# Fitting a minibinder to a CAP domain

How should a small protein meet a surface that mixes charged side chains, greasy patches and exposed backbone? This site on a CAP domain-containing protein from Phyllobacteriaceae has all three, and every polar group a binder covers must trade its water for a new partner.

The target sequence: MTETTIDRRRFLILGGAAWALAPLAGCLSHGPSGESVRMTRDGAPLLADIRSANSLGAVRADSELETAAIVQAGFMAETGRMAHDTGIGRSFQTRMGKVTTNGAAAENLARGRMDLVRVMDIWMNSPGHRRNMLDPKFSRFGLGYVTDPRDPAQRYWAMVLAA

The starting 78-residue minibinder: MSIAFVIIFEGGILELSIWFLENDKVIGKRLIATIDIEDFDGDEDKAMDKAYEKINEFLEKNPELRKLEINVVEIPYQ

A model of the two together, with the target as the first chain:
Amino acid sequence: MTETTIDRRRFLILGGAAWALAPLAGCLSHGPSGESVRMTRDGAPLLADIRSANSLGAVRADSELETAAIVQAGFMAETGRMAHDTGIGRSFQTRMGKVTTNGAAAENLARGRMDLVRVMDIWMNSPGHRRNMLDPKFSRFGLGYVTDPRDPAQRYWAMVLAA
Amino acid sequence: MSIAFVIIFEGGILELSIWFLENDKVIGKRLIATIDIEDFDGDEDKAMDKAYEKINEFLEKNPELRKLEINVVEIPYQ
């Protein structure tokens, strides 16, 4: 009986086919990990519905926060680390120092094989992440993901919210 | 119906749960384990590897779950 194992960092190298793709892999290894996808426009009506159901006003789509979300998702995809602080000079405080803000900010992060609807529902079912999505102090947000180039179905999601 | 093994980490603790989903909505949750990062000398990667080990142990004990769509979701929280 063959047993299927879930592996966090499984990497399969196929002989000749793997080396035949080496030039493209070399180019990819010099840049950010996978493909960046902006999701703020698609996410705005869902987040508005969620907040309206909780007697809150909508948050505005914000391109500066979207860029911040994509940058953070990229750091996580590059390092394989699911953390708000992925390395020197990459802490949340440092990243938000490059963003115009009127005080409070927060972010929700996730990695998984998830589309927009699923990641939003998973965050809403996590108390701390739900709290960020329903915080009345926030007026704007950005949202996006970066794919894992070794497994493009894996998405590193980030949502950034600010006052 | 699908399942997600959800790893939420906060305050040096990894909480590993299985979540049951129907039509992209969570319909149930069950805690599987908690993992203290300090048991691995603060090494978050080793603690996460332990979480994946426990996922595989759970699937060995519950092999019928392999028939479902399975996702593993990592959600950091400060």

Each mutant makes one swap in the current lead, the best design so far. All structures and binding effects here are computed, and none has been measured.

## The binder's fourth strand and first helix

Problem: The binder's last residue rests against target His84. What comes of changing it, glutamine 78 to arginine?

Solution: The swap is predicted to destabilize the complex and is dropped. Arg78 hydrogen bonds to target His84 through its backbone, while binder Lys25 loses a salt bridge to target Asp121. Extra positive charge may be unwelcome on this arginine-rich surface.

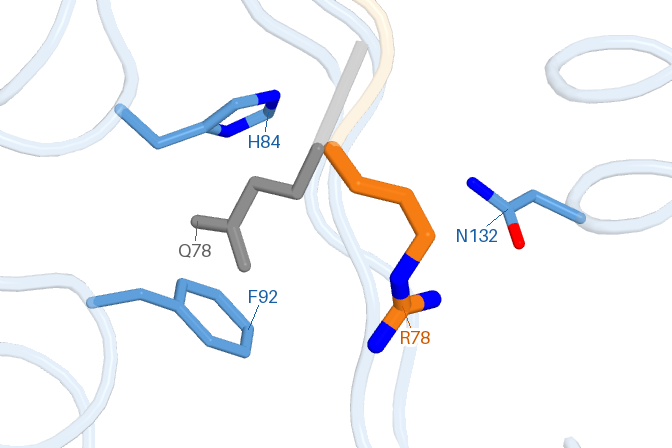
Glutamine 78 to arginine, with the old side chain gray, the new one orange, and target His84, Phe92 and Asn132 blue. Dashes in these pictures mark polar contacts in a single prediction; the text counts only contacts that most of the models share.

Problem: Binder Glu74 touches target Met82 and Arg111, holding the latter by both a salt bridge and a backbone hydrogen bond. How does glutamate 74 to lysine fare?

Solution: This mutant is expected to be a far weaker binder and is discarded. It cannot be placed reliably on the target, probably in part because attraction to Arg111 becomes repulsion.

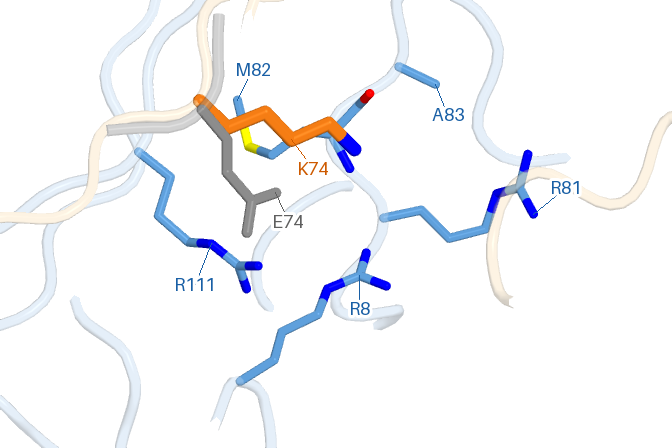
Glutamate 74 to lysine, overlaid on the earlier pose, with target Arg8, Arg81, Met82, Ala83 and Arg111.

Problem: In the first helix, binder Met48 lies against target Arg8. What about methionine 48 to glutamine?

Solution: A weaker binder is expected, so methionine stays. Gln48 keeps the contact and adds a hydrogen bond to target Arg8, but binder Glu44 loses its salt bridge to target Arg81. The new bond may not repay the cost of stripping water from an amide.

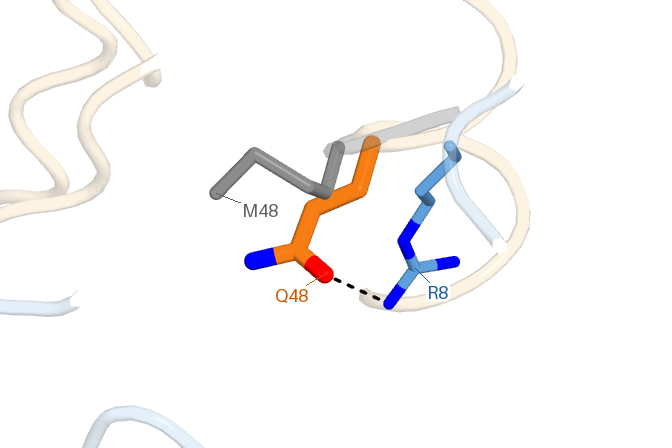
Methionine 48 to glutamine beside target Arg8.

Problem: Back at the binder residue that contacts target Met82 and Arg111, what does glutamate 74 to arginine do?

Solution: It is predicted to destabilize the complex severely, and the starting design remains the current lead. Again no trustworthy pose emerges, consistent with a positive side chain being repelled by target Arg111.

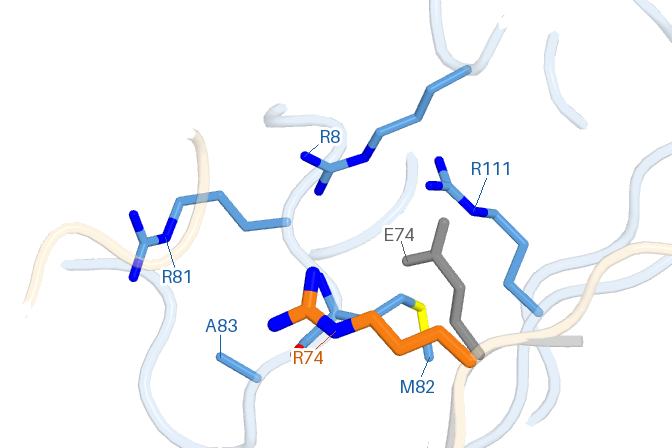
Glutamate 74 to arginine, overlaid on the earlier pose, with target Arg8, Arg81, Met82, Ala83 and Arg111.

Problem: On the fourth strand, binder Asn71 leans on target Arg113 and hydrogen bonds to its backbone. What follows from asparagine 71 to threonine?

Solution: The mutant is expected to be a stronger binder and becomes the current lead. Thr71 still touches target Arg113 but now hydrogen bonds to target Arg118. Elsewhere, binder Lys25 loses its salt bridge, and target Arg8 gives up bonds to binder Asp45 and Asp49 while pairing with Glu74. Threonine's branched side chain suits strands, which may help alongside the new bond.

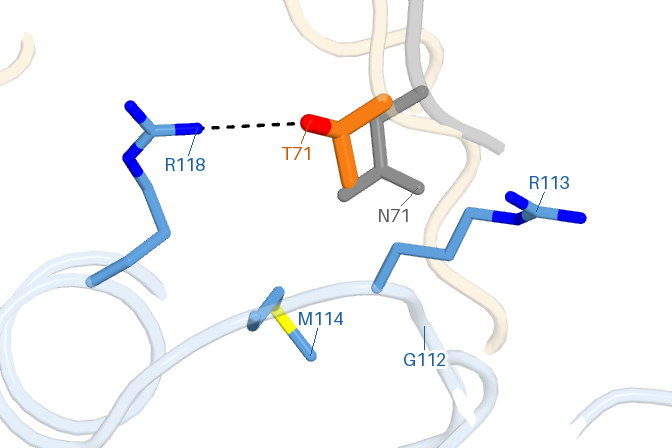
Asparagine 71 to threonine among target Gly112, Arg113, Met114 and Arg118.

Problem: Binder Tyr52, in the first helix, covers target Ile6, Asp7 and Arg8. What happens when tyrosine 52 to phenylalanine removes its hydroxyl?

Solution: The swap is predicted to destabilize the complex and is left behind. The ring now meets target Phe11, and binder Glu74 loses its salt bridge to target Arg8. The target's N-terminal segment seems to settle differently against the less polar ring.

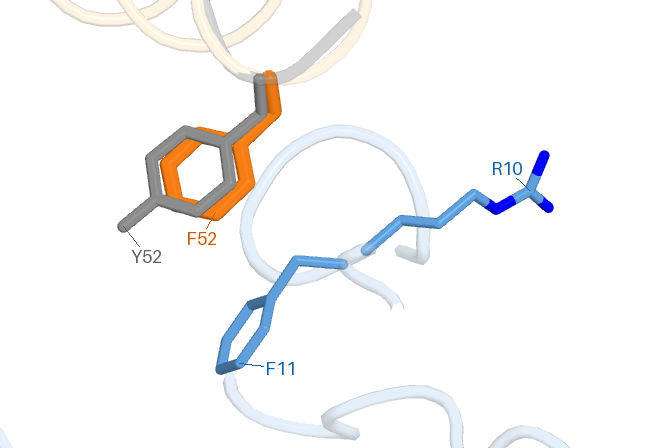
Tyrosine 52 to phenylalanine, with the old binder overlaid on the new pose, near target Arg10 and Phe11.

Problem: In the current lead, Glu74 forms salt bridges with target Arg8 and Arg111. How does glutamate 74 to aspartate, the same charge on a shorter arm, compare?

Solution: A far weaker binder is expected, so glutamate stays. Asp74 keeps both bonds to target Arg111 and touches Met82, but target Arg8 returns to binder Asp45 and Asp49. Together with the lysine and arginine mutants, this suggests that reach matters as well as charge.

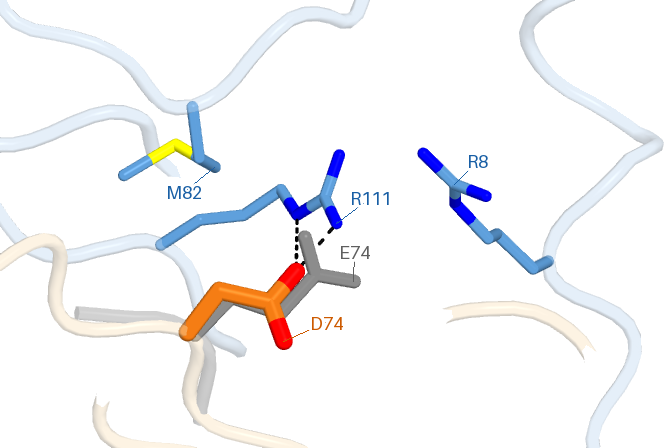
Glutamate 74 to aspartate with target Arg8, Met82 and Arg111.

## A binder loop and the patch around target Ile6

Problem: Binder Asp24 sits in a loop, touching target Val117 and pairing with Arg118, close to the target's like-charged Asp115. What is the effect of aspartate 24 to lysine?

Solution: This reversal is predicted to destabilize the complex and is not kept. Lys24 retains only the Val117 contact, and binder Val26 loses its backbone hydrogen bond to target Asp121. The salt bridge was probably worth more than relief from repulsion.

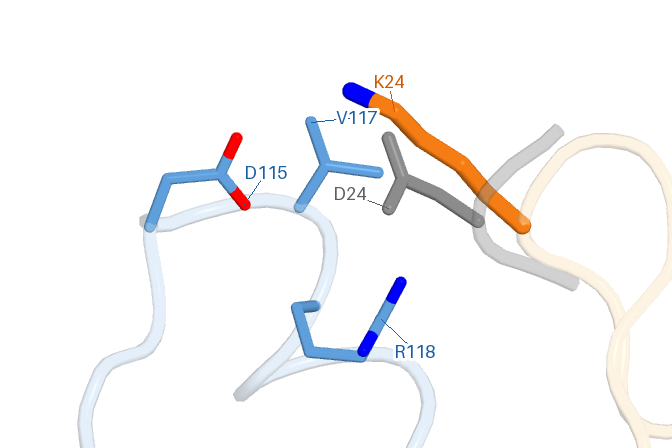
Aspartate 24 to lysine near target Asp115, Val117 and Arg118.

Problem: Binder Ile55, in the first helix, only grazes target Ile6. Does isoleucine 55 to lysine make a difference?

Solution: The mutant is expected to be a weaker binder and is set aside. Lys55 finds no lasting partner, binder Met48 slips off target Arg8, and binder Tyr52 leaves target Ile6 and Asp7. Isoleucine may serve mainly to position its neighbours.

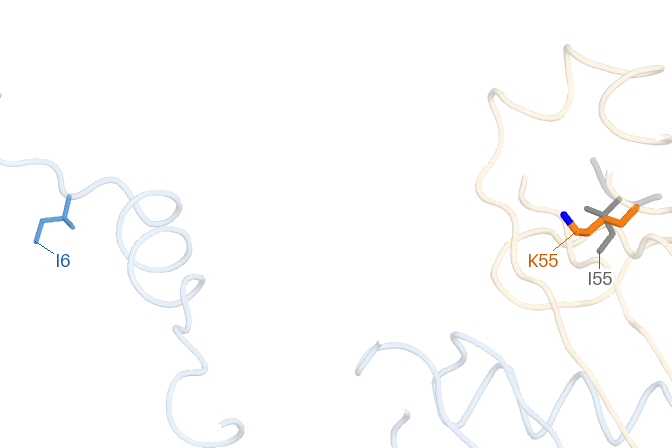
Isoleucine 55 to lysine near target Ile6.

Problem: Binder Val72 meets target Ile6 from the fourth strand. How does the site respond to valine 72 to tyrosine?

Solution: The larger residue is predicted to destabilize the complex, so valine remains. Tyr72 still touches target Ile6, but binder Leu59 no longer does, and binder Tyr52 loses target Asp7. The ring may crowd a patch that several side chains share.

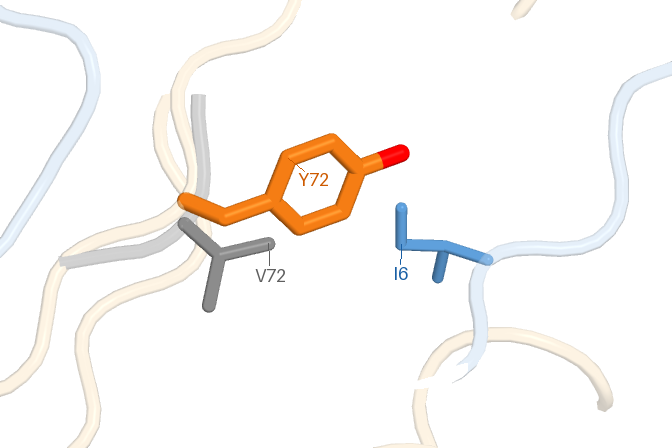
Valine 72 to tyrosine beside target Ile6.

## Around target Ser126 and the binder's C-terminal stretch

Problem: On the first strand, binder Ile8 brushes target Ser126. What does isoleucine 8 to threonine bring?

Solution: Predicted stability is essentially unchanged, and the current lead stands. Thr8 makes no persistent target contact, although binder Ile75 picks up target Ile122. Position 8 appears to contribute little directly.

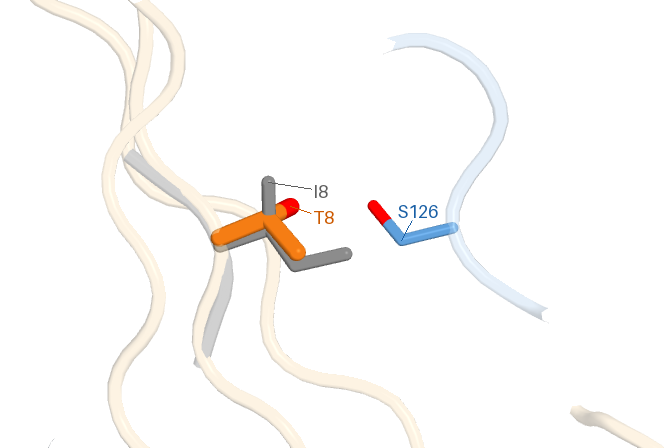
Isoleucine 8 to threonine near target Ser126.

Problem: Binder Ile75, on the fourth strand, sits against target His129. What results from isoleucine 75 to glutamate?

Solution: It is predicted to destabilize the complex greatly and is rejected. Glu75 keeps the contact and even hydrogen bonds to target Ser126 and His129. Those bonds probably cannot pay for burying a charge near the target's hydrophobic Ile122 and Trp123.

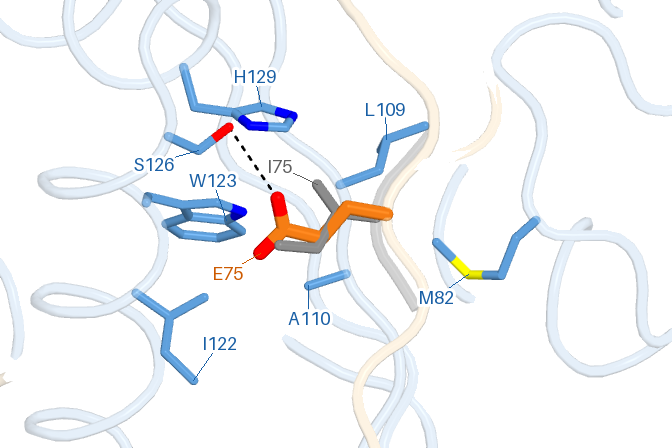
Isoleucine 75 to glutamate among target Met82, Leu109, Ala110, Ile122, Trp123, Ser126 and His129.

Problem: Binder Lys67, in the second helix, has no regular partner on the target. What about lysine 67 to arginine?

Solution: The mutant is expected to bind about as well, and lysine is retained. Arg67 finds no partner either, so trading one positive group for another likely leaves the interface undisturbed.

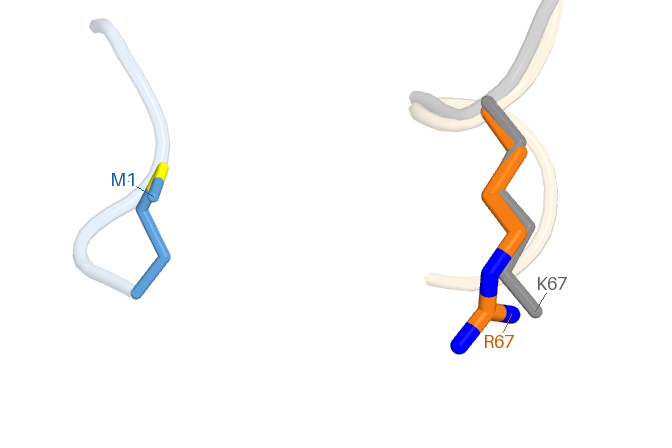
Lysine 67 to arginine with target Met1.

Problem: In the current lead, Gln78 touches target His84 and hydrogen bonds to the target's Asn132 and Glu107 backbone. Where does glutamine 78 to asparagine leave things?

Solution: Predicted binding holds level, and the swap is not adopted. Asn78 instead hydrogen bonds to the backbone of target Gly128. The chain end may be mobile enough for either neutral amide to find a partner.

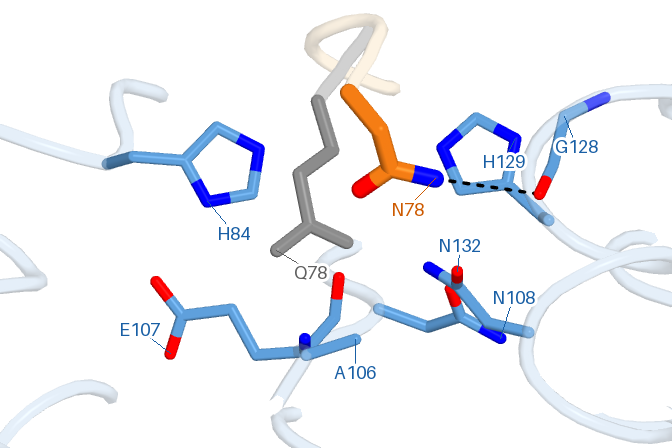
Glutamine 78 to asparagine with target His84, Ala106, Glu107, Asn108, Gly128, His129 and Asn132.

Problem: Binder Pro76 nestles against target Met82, Ala83 and Leu109, and its backbone hydrogen bonds to target His129. How does proline 76 to lysine turn out?

Solution: The swap is predicted to stabilize the complex and is carried forward. Lys76 touches target Met82 and His84, keeps the His129 bond, and adds a backbone-to-backbone hydrogen bond with target Leu109. Binder Ile75 gains target Ala110, Ile122 and Trp123, though binder Glu44 and Tyr52 lose target Arg81 and Asp7, respectively. Proline lacks a backbone NH, so the benefit may come from extended strand pairing more than from lysine's charge.

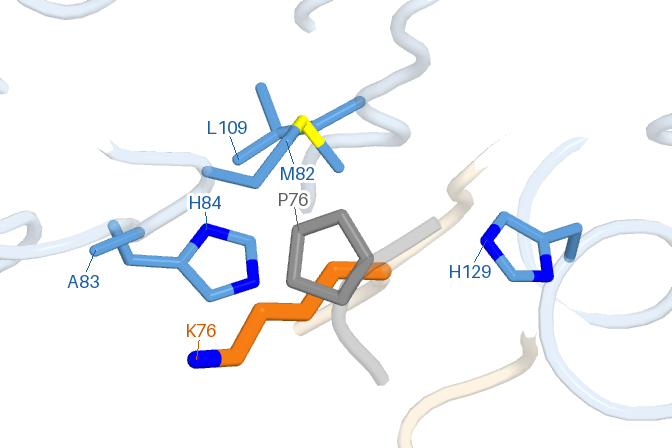
Proline 76 to lysine among target Met82, Ala83, His84, Leu109 and His129.

## The whole interface

The best design combines asparagine 71 to threonine with proline 76 to lysine. Its interface is modelled with confidence, and it is expected to be a far stronger binder than the starting design.

Its sequence: MSIAFVIIFEGGILELSIWFLENDKVIGKRLIATIDIEDFDGDEDKAMDKAYEKINEFLEKNPELRKLEITVVEIKYQ

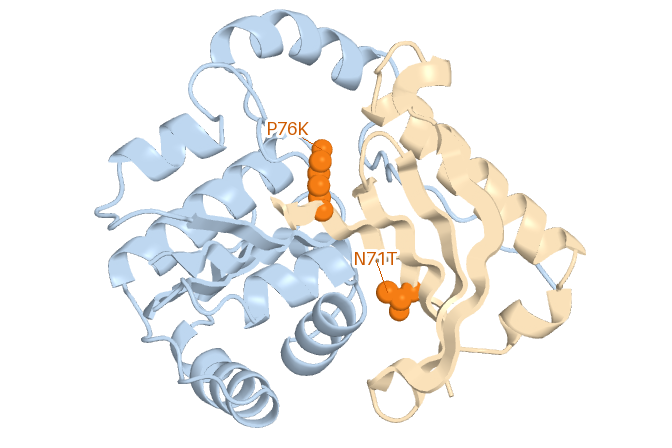
The final complex, with the target pale blue, the binder pale orange, and side chains that differ from the start as orange spheres.

The predictions favor a binder whose fourth strand pairs with the target backbone at Glu107, Leu109 and Arg111. Along that binder strand, they prefer threonine at 71, compact valine at 72, full-length glutamate at 74 to reach two arginines, and hydrophobic isoleucine at 75. Lysine is favored over proline at 76, probably for its backbone NH, and a neutral amide over arginine at 78.

Around this strand, they favor keeping binder Met48, Tyr52 and Ile55 by the target's N-terminal segment, and binder Asp24 opposite target Arg118. The largest predicted penalties come from reversing or shortening the acid at binder position 74 and putting an acid at 75. Extra hydrogen bonds are no guarantee: at binder positions 48 and 75, the predictions prefer the original nonpolar side chain to a polar one that makes them.